# Mutating a nanobody against a bacterial carrier domain

The target was a bacterial carrier domain-containing protein: MQNAETANSELFKDVVQLIVEAVNLRGVDASTLTPETSLREGGLELDSIDILEIVVTIEHRYGVKIANAEDGKKHFRNLGSIAEFVRQHRVQP

The starting nanobody, numbered sequentially rather than by an antibody scheme, was: QVQLQQSGGGLVQAGGSLRLSCAASGRTDGISAVGWFRQAPGKEREFVGGIEMESGGTTYADSVRGRFTISRDDAKATVYLQMNSLKPEDTAVYYCATFEMNVDDDGIPFYVIWGQGTQVTVSS

Backbone model:
Amino acid sequence: MQNAETANSELFKDVVQLIVEAVNLRGVDASTLTPETSLREGGLELDSIDILEIVVTIEHRYGVKIANAEDGKKHFRNLGSIAEFVRQHRVQP
Amino acid sequence: QVQLQQSGGGLVQAGGSLRLSCAASGRTDGISAVGWFRQAPGKEREFVGGIEMESGGTTYADSVRGRFTISRDDAKATVYLQMNSLKPEDTAVYYCATFEMNVDDDGIPFYVIWGQGTQVTVSS
């Protein structure tokens, strides 16, 4: 339980890095990305191929099931909502 | 909702070609993208390439760029993966997946539907 705030911050960074690598966002400075950064209009403006790749990568990496979830739409509003979903649902080692 | 039927695949010598098919049936009017993924024994599943259905734009992993081509036949609701210049390291089970993104505010989920997989084996 110690450093929960640090662990959550590291998870956010890990998720962001995974997304940047998965969709090959060259030239994007990951340090400028915040929990409020949108995946769609006004933010990263990812297309449907990008989002499919992100979903598959996150589900495999963290052992979670985002796709087909009843409230899946809210998890893709921004980077923070994705990270929070992973934090709450990941399969522990 | 959507059902995917994969076909094609098999055994081929290095340098050869195969074409995989991913045929969609059911409610196909909401499909936003079709992606191809592969998983070799003992390795992580990896992205191969995909097609954005609205624009027709395609994206490929670096490892297959220039050798693989994605195309579609809208009349058959089918997406193809043409694999040329095959190498032994292309040996894997290949999966197609569809992505349906619902943008309504009613909390309707994203849908990803997977095909059953098709073995591709490239012998040296």

Every structure here, and every gain or loss in binding, is a computational estimate rather than a measurement.

1. In the G35M/I51V/Y111L mutant, the predicted interaction with the target was weakened. In the starting design, Gly35 in CDR1 and Ile51 in CDR2 had only grazed the target's Leu52 and Ile49, respectively, while Tyr111 in CDR3 rested against its Asn68. The mutant could not be placed reliably on the target, so the cause was unclear. The starting design remained the template, the best design so far and the basis for the next mutant.

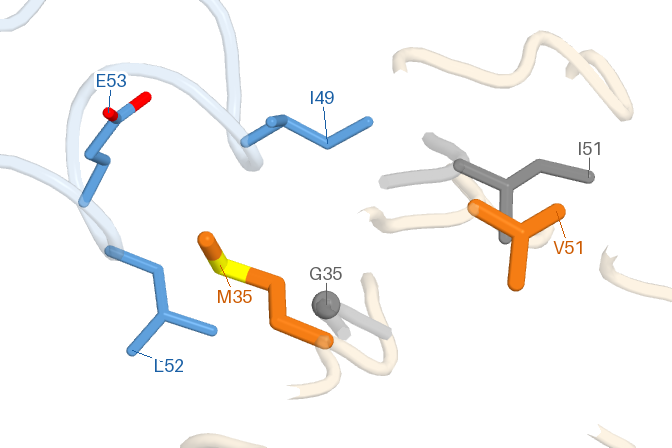
G35M and I51V near the target's Ile49, Leu52 and Glu53, with old side chains in gray, new ones in orange and target residues in blue. Here and below, any dashes link polar atoms that lie close in one sampled model; the text goes by what most predictions agree on, which may be fewer bonds.

2. For predicted binding to the target, P109I/F110I was detrimental. In CDR3, Ile109 reached the target's Lys73 and His75, which the proline had not. Position 110 traded the target's Gly72 and Lys73 for Val55, Phe76 and a backbone hydrogen bond with Lys74. The binder shifted, and the new contacts apparently did not make up for the old arrangement.

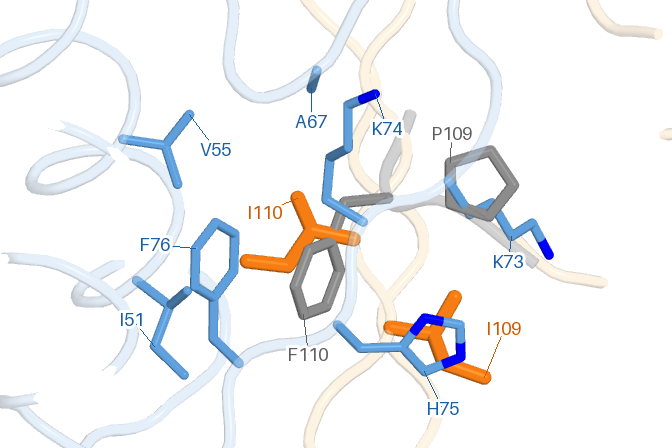
F110I and P109I with the target's Val55, Lys73, Lys74, His75 and Phe76.

3. G107M/V112I was expected to strengthen the complex. Both positions lie in CDR3. Gly107 had made no lasting contact, whereas methionine lay against the target's Lys73. Ile112 kept the valine's hold on the target's Leu52 and Val55 and extended it to Val56, as suits a slightly longer hydrophobic side chain facing a nonpolar helix surface. The binder's Phe110 also gained the target's Ile51 and Val55. Either mutation could have been responsible, and this mutant became the template.

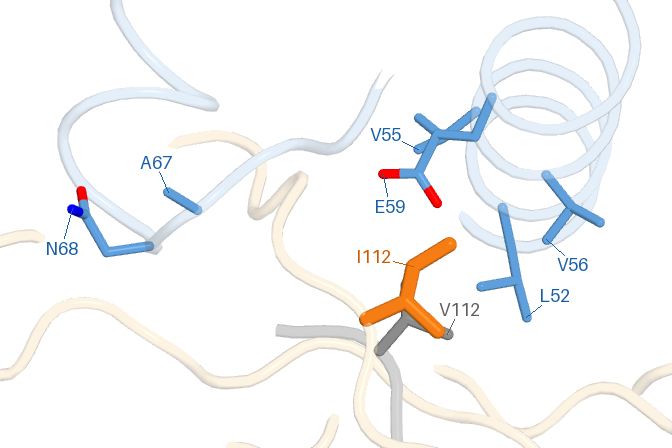
V112I beside the target's Leu52, Val55 and Val56.

4. With P109F/I112F engineered into the template, the target was predicted to find it a looser partner. Phe109 met the target's Lys73 and His75, and Phe112 exchanged its Val56 for Ala67. The binder moved, and the target's Lys73 lost both its salt bridge with Asp105 and its contact with Met107. The added rings may have been too bulky for the existing fit.

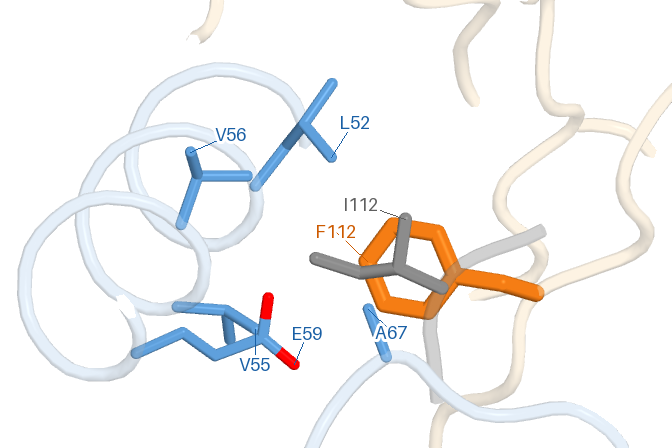
I112F among the target's Leu52, Val55, Val56 and Ala67.

5. The binder was altered by I108F/F110I, and its modelled grip was thereby loosened. In CDR3, Phe108 touched the same target residues as the isoleucine had, Arg40 and Ile51. Phe110 had been nestled among the target's Ile51, Val55, Gly72 and Phe76, but Ile110 made only glancing contacts. Losing the broad ring from that largely hydrophobic patch seemed the likelier cost.

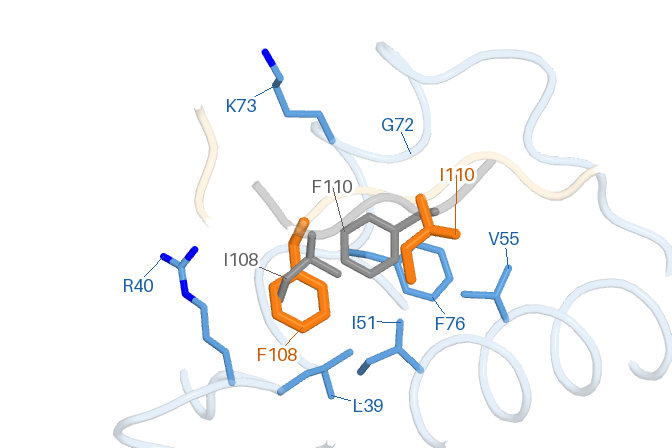
F110I and I108F with the target's Arg40, Ile51, Val55, Gly72 and Phe76.

6. With G50E/I108S/F110N, the binder was predicted to grip the target far worse. No dependable bound structure emerged. Small polar side chains replaced two hydrophobic ones that had shared the target's Ile51, and a charge arrived in CDR2 where glycine had skimmed the target's Ile49. Each change looked ill suited to a greasy surface, but their effects could not be separated.

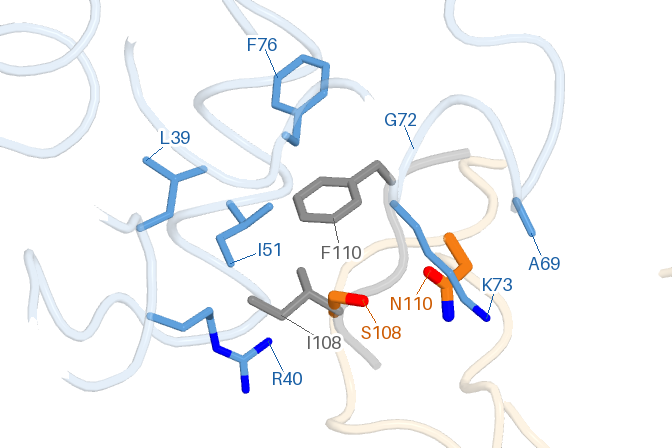
F110N and I108S near the target's Arg40, Ile51 and Phe76.

7. In the V103I/I108F/P109E mutant, the predicted interaction was greatly strengthened. The binder settled into a new position, where Phe108 lay against the target's Leu39, Arg40 and Phe76 and formed a backbone hydrogen bond with Phe76. Ile103, like the valine before it, made no steady contact, and Glu109 only brushed the target's loop around Lys74.

Much of the change showed up in unmutated residues. The binder's Phe110 now sat among the target's Leu39, Ile51, Val55, Ile66, Ala67 and Phe76, with its backbone hydrogen-bonded to Asn68. The binder's Met101 gained the target's Arg40 and Ile51, and Met107 moved from Lys73 to His75, although the salt bridge from Asp105 was lost. Removing the proline may have let CDR3 seat both rings, but no single mutation could be credited. This mutant became the template.

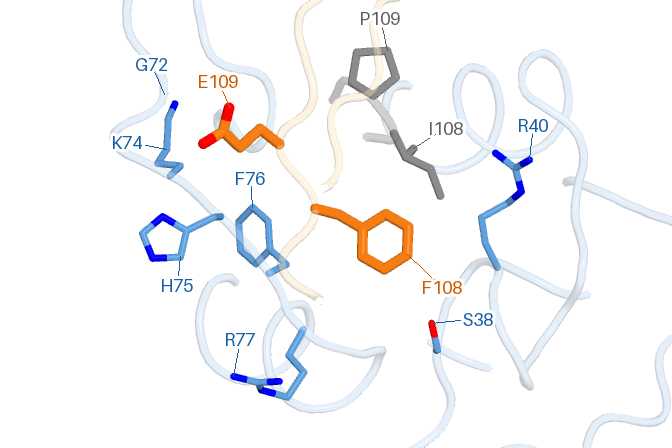
I108F and P109E with the target's Arg40, Lys74, His75 and Phe76, the old binder laid onto the new pose.

8. For predicted binding, F108I/F110I was unfavorable. Ile108 kept the target's Phe76 but let go of Leu39 and Arg40, and its backbone bond moved to Lys74. Ile110 retained only the target's Ala67 and a backbone bond with Asn68. A new salt bridge from framework Glu44 to the target's Arg61 did not compensate. Hydrophobicity alone seemed insufficient here without the reach of the rings.

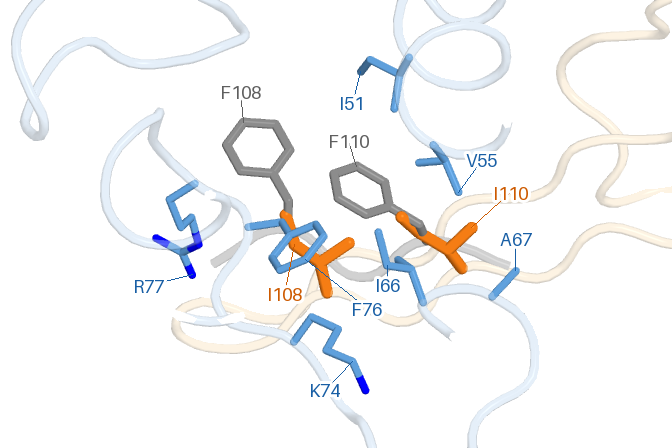
F110I and F108I beside the target's Ile51, Val55, Ala67, Lys74 and Phe76.

9. A33P/D105W was expected to weaken the complex substantially. In CDR1, Pro33 kept the alanine's contacts with the target's Ser48 and Ile49 and added Leu52. In CDR3, Asp105 had been just within reach of the target's Arg77, and tryptophan found no steady partner. The binder shifted, perhaps because proline constrained CDR1, but the contacts did not account for so large a loss.

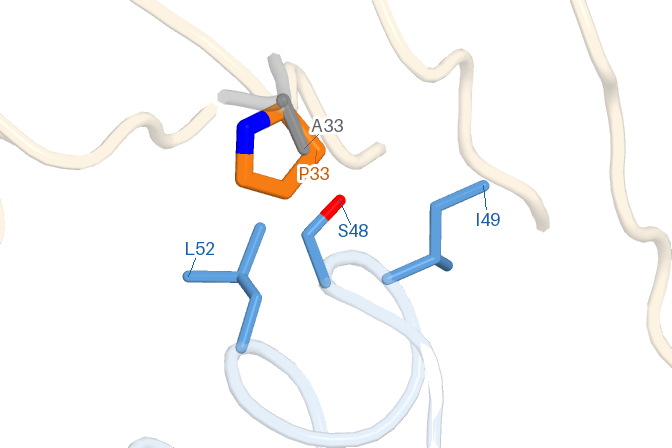
A33P facing the target's Ser48, Ile49 and Leu52.

10. Given F99L/D106N, the binder was predicted to be a much looser partner for the target. Leu99, at the base of CDR3, touched the target's Ser48, Ile51 and Leu52 just as phenylalanine had. Asn106 gained hydrogen bonds to the target's Ser38 and the backbone of Glu41. However, the binder's Met101 left the target's Arg40, and Phe110 lost a backbone bond with Asn68. The new polar contacts may have come at the expense of the loop's overall seating.

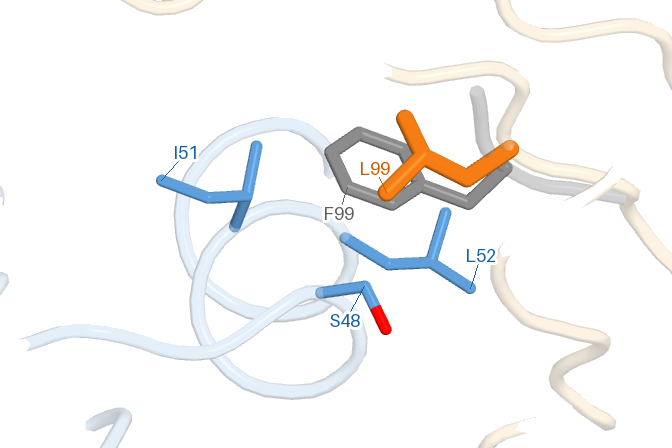
F99L against the target's Ser48, Ile51 and Leu52.

11. The template was altered by I51V/E52Y, and its computed grip was loosened sharply. The CDR2 change looked attractive locally: Glu52 had sat near the like-charged Asp47 of the target, and tyrosine replaced that repulsion with a hydrogen bond. Val51 stayed at the fringe of the target's Ile49. Elsewhere, the binder's Ala33 lost the target's Ser48, Met101 lost Arg40, and Phe110 lost a backbone bond with Asn68. Those losses plausibly outweighed the local repair.

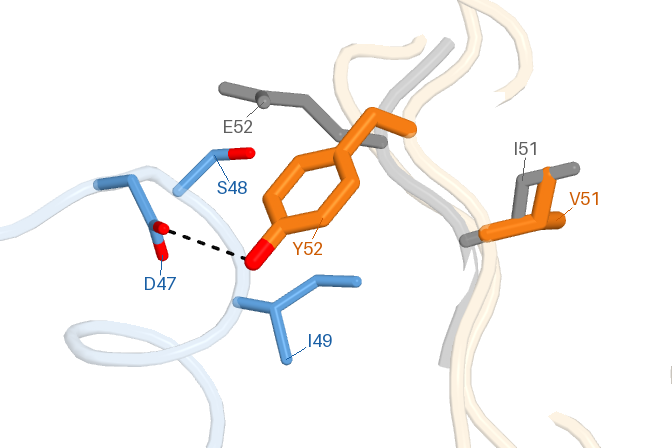
E52Y and I51V near the target's Asp47, Ser48 and Ile49.

12. With G57V/F99M/Y111D, the binder gripped the target much worse in the model. Val57 in CDR2 made no lasting contact, and Met99 kept the phenylalanine's partners. Asp111 gave up the tyrosine's contact with the target's Asn68, and the binder's Met101 again came off the target's Arg40. A short, charged side chain probably could not cover the surface that tyrosine had, though the other mutations may also have mattered.

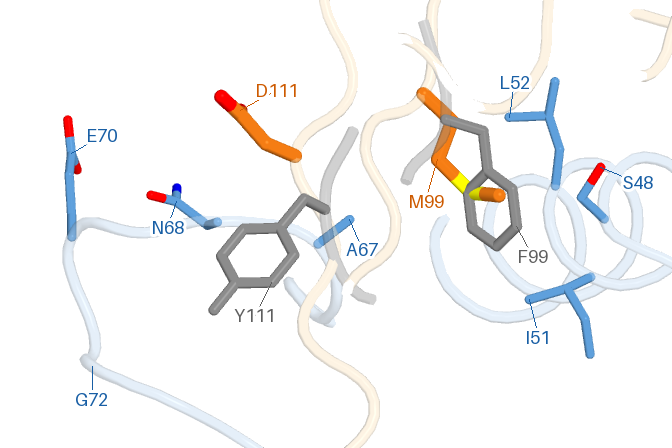
F99M and Y111D with the target's Ser48, Ile51, Leu52 and Asn68.

13. In the G57K/F99L/F110S mutant, the modelled interaction was weakened. Lys57 formed a salt bridge with the target's Asp47, and Leu99 kept the contacts of Phe99. Ser110, however, only skimmed the target's Asn68 and Ala69, abandoning the hydrophobic pocket that the ring had filled. The binder shifted, and its Met101 and Met107 both lost contacts. An exposed salt bridge was apparently poor payment for that packing.

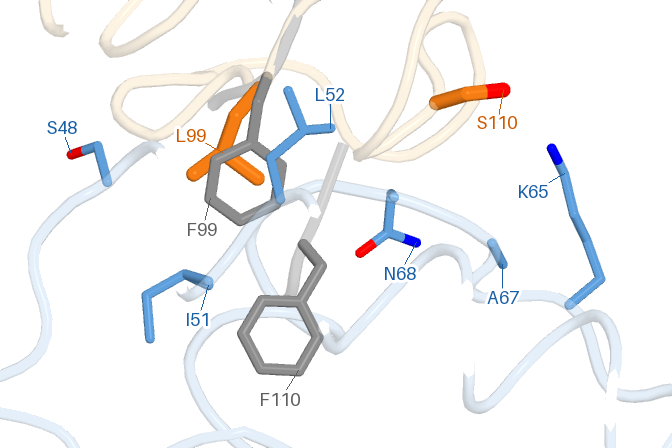
F110S and F99L with the target's Ile51, Leu52, Ala67 and Asn68, the old binder laid onto the new pose.

14. For expected binding, I51M/F99V was strongly detrimental. The binder's Met51 remained as peripheral as the isoleucine. Val99 still touched the target's Ser48 and Leu52 but fell short of its Ile51, suggesting that valine was too small for this stretch of helix. The binder's Thr59 also lost the target's Ile49, and Phe110 lost a backbone bond with Asn68.

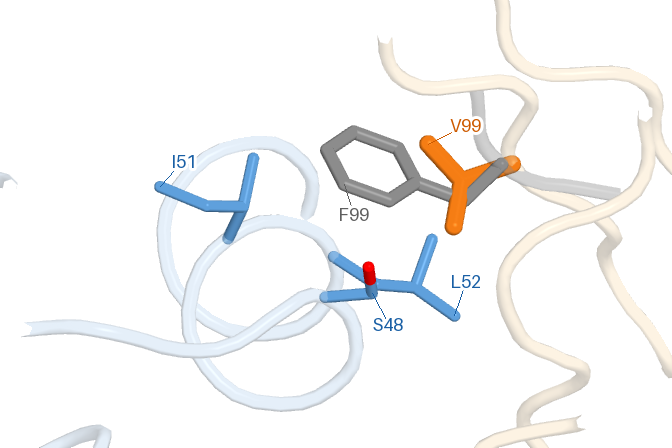
F99V beside the target's Ser48, Ile51 and Leu52.

15. G50H/F108Y was expected to weaken the complex greatly. The model could not settle on a bound arrangement, so any explanation was tentative. Histidine added bulk where Gly50 had lain near the target's Ile49, and tyrosine added a hydroxyl to a ring that had fitted against the target's Leu39, Arg40 and Phe76. Either might have crowded its site.

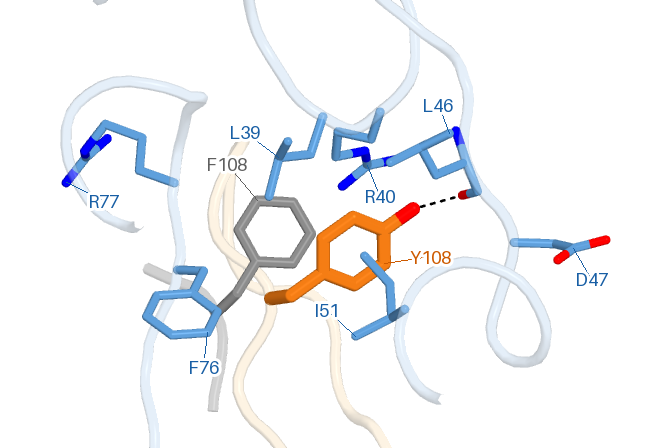
F108Y near the target's Leu39, Arg40 and Phe76.

16. With G35N/I51G/F99R built in, the target was predicted to find the binder a far looser partner. Again there was no trustworthy placement. Arginine put a charge where Phe99 had met the target's nonpolar Ile51 and Leu52, and asparagine enlarged position 35 near that same leucine. Replacing the binder's Ile51 with glycine may also have loosened the nanobody's own fold.

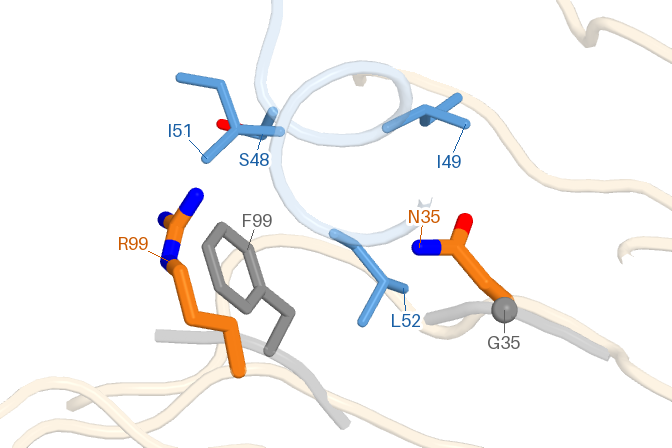
F99R and G35N with the target's Ser48, Ile49, Ile51 and Leu52, the mutant laid onto the template's pose.

17. The binder was altered by F108Y/F110E, and its predicted grip slackened greatly. The pose changed, leaving Tyr108 against the target's Ala69 instead of Leu39, Arg40 and Phe76. Glu110 hardly reached the target, consistent with the high cost of burying a carboxylate in a hydrophobic pocket. The backbone hydrogen bonds at both positions disappeared, and the binder's Met107 lost the target's His75 and Arg77.

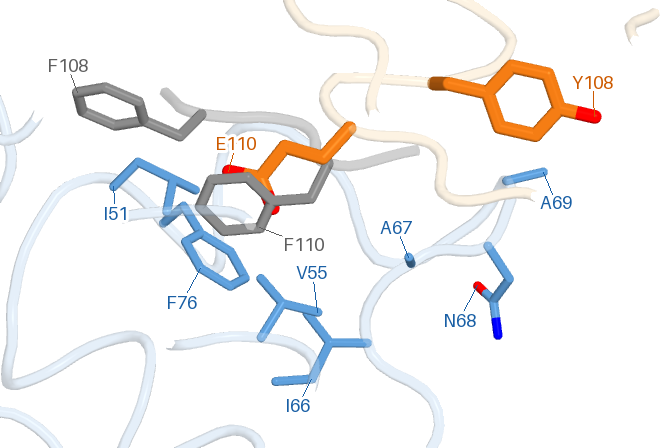
F110E and F108Y with the target's Val55, Ile66, Ala67, Ala69 and Phe76.

18. With T59V/F108L/F110L, the binder was computed to hold the target far less well. Val59 in CDR2 preserved the threonine's contact with the target's Ile49. Leu108 kept the target's Leu39 and the backbone bond with Phe76 but lost Arg40. Leu110 touched only the target's Phe76 and no longer bonded to Asn68. Like isoleucine, leucine appeared unable to fill the space that the rings had occupied.

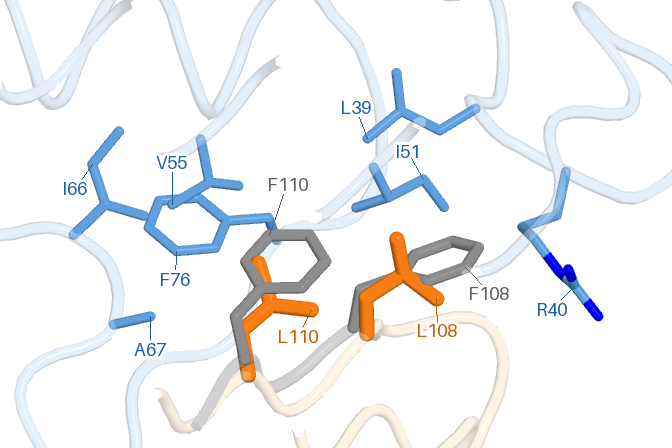
F110L and F108L among the target's Leu39, Arg40, Ile51, Val55 and Phe76.

19. In the F99Y/F108G/F110H mutant, the predicted interaction was severely weakened. Tyr99 kept the contacts of Phe99, but Gly108, with no side chain, merely grazed the target's Lys73. His110 held on to the target's Phe76 alone, suggesting that a smaller, more polar ring was no substitute for phenylalanine. The binder's Met101, Met107 and Ile112 each lost a contact too.

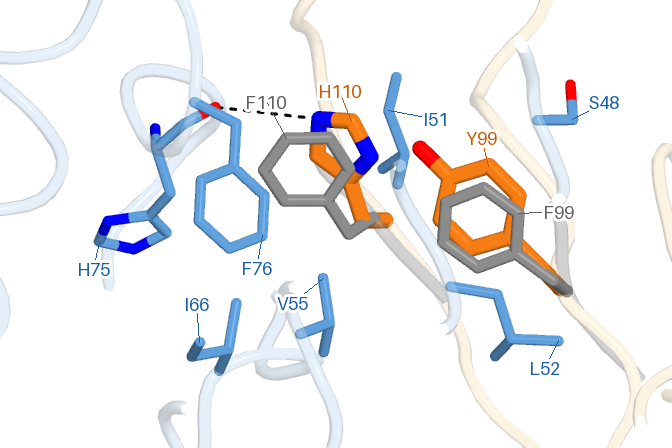
F110H and F99Y with the target's Ser48, Ile51, Leu52, Val55 and Phe76.

The best design overall was mutant 7, which carried V103I/G107M/I108F/P109E/V112I. It had a confidently modelled interface and was predicted to bind far better than the starting nanobody.

Its sequence was: QVQLQQSGGGLVQAGGSLRLSCAASGRTDGISAVGWFRQAPGKEREFVGGIEMESGGTTYADSVRGRFTISRDDAKATVYLQMNSLKPEDTAVYYCATFEMNIDDDMFEFYIIWGQGTQVTVSS

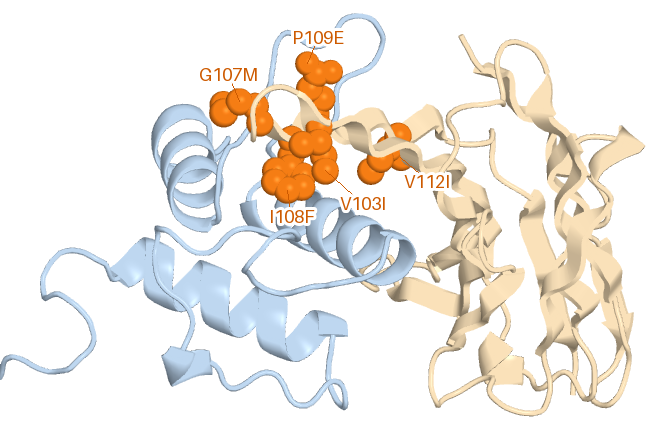
The whole final complex, with the target in pale blue, the binder in pale orange and side chains that differ from the start as orange spheres.

For this target, the predictions favored broad hydrophobic coverage from CDR3, supported by backbone hydrogen bonds. Phenylalanine suited position 110, in the pocket lined by the target's Leu39, Ile51, Val55, Ile66, Ala67 and Phe76, and position 108, against its Leu39, Arg40 and Phe76. The backbone at these positions bonded to the target's Asn68 and Phe76, respectively. Around them, the favored binder had Phe99 and Ile112 on the target's helix, Tyr111 at its Asn68, and flexible methionines at 101 and 107 reaching its Arg40 and His75. The binder's Ala33, Phe37, Phe47, Thr59 and Trp114 covered more of the helix, from the target's Ser48 to Val56.

The predictions argued against replacing Phe99 or Phe110, or giving up Phe108 once it was seated, whether for aliphatic, polar or charged side chains. Mutants that enlarged the binder's Gly35 or Gly50 never docked convincingly. New hydrogen bonds and salt bridges at the rim did not rescue mutants that lost central contacts. Because every mutant combined changes, these preferences were inferred from recurring patterns and were not established for any single mutation.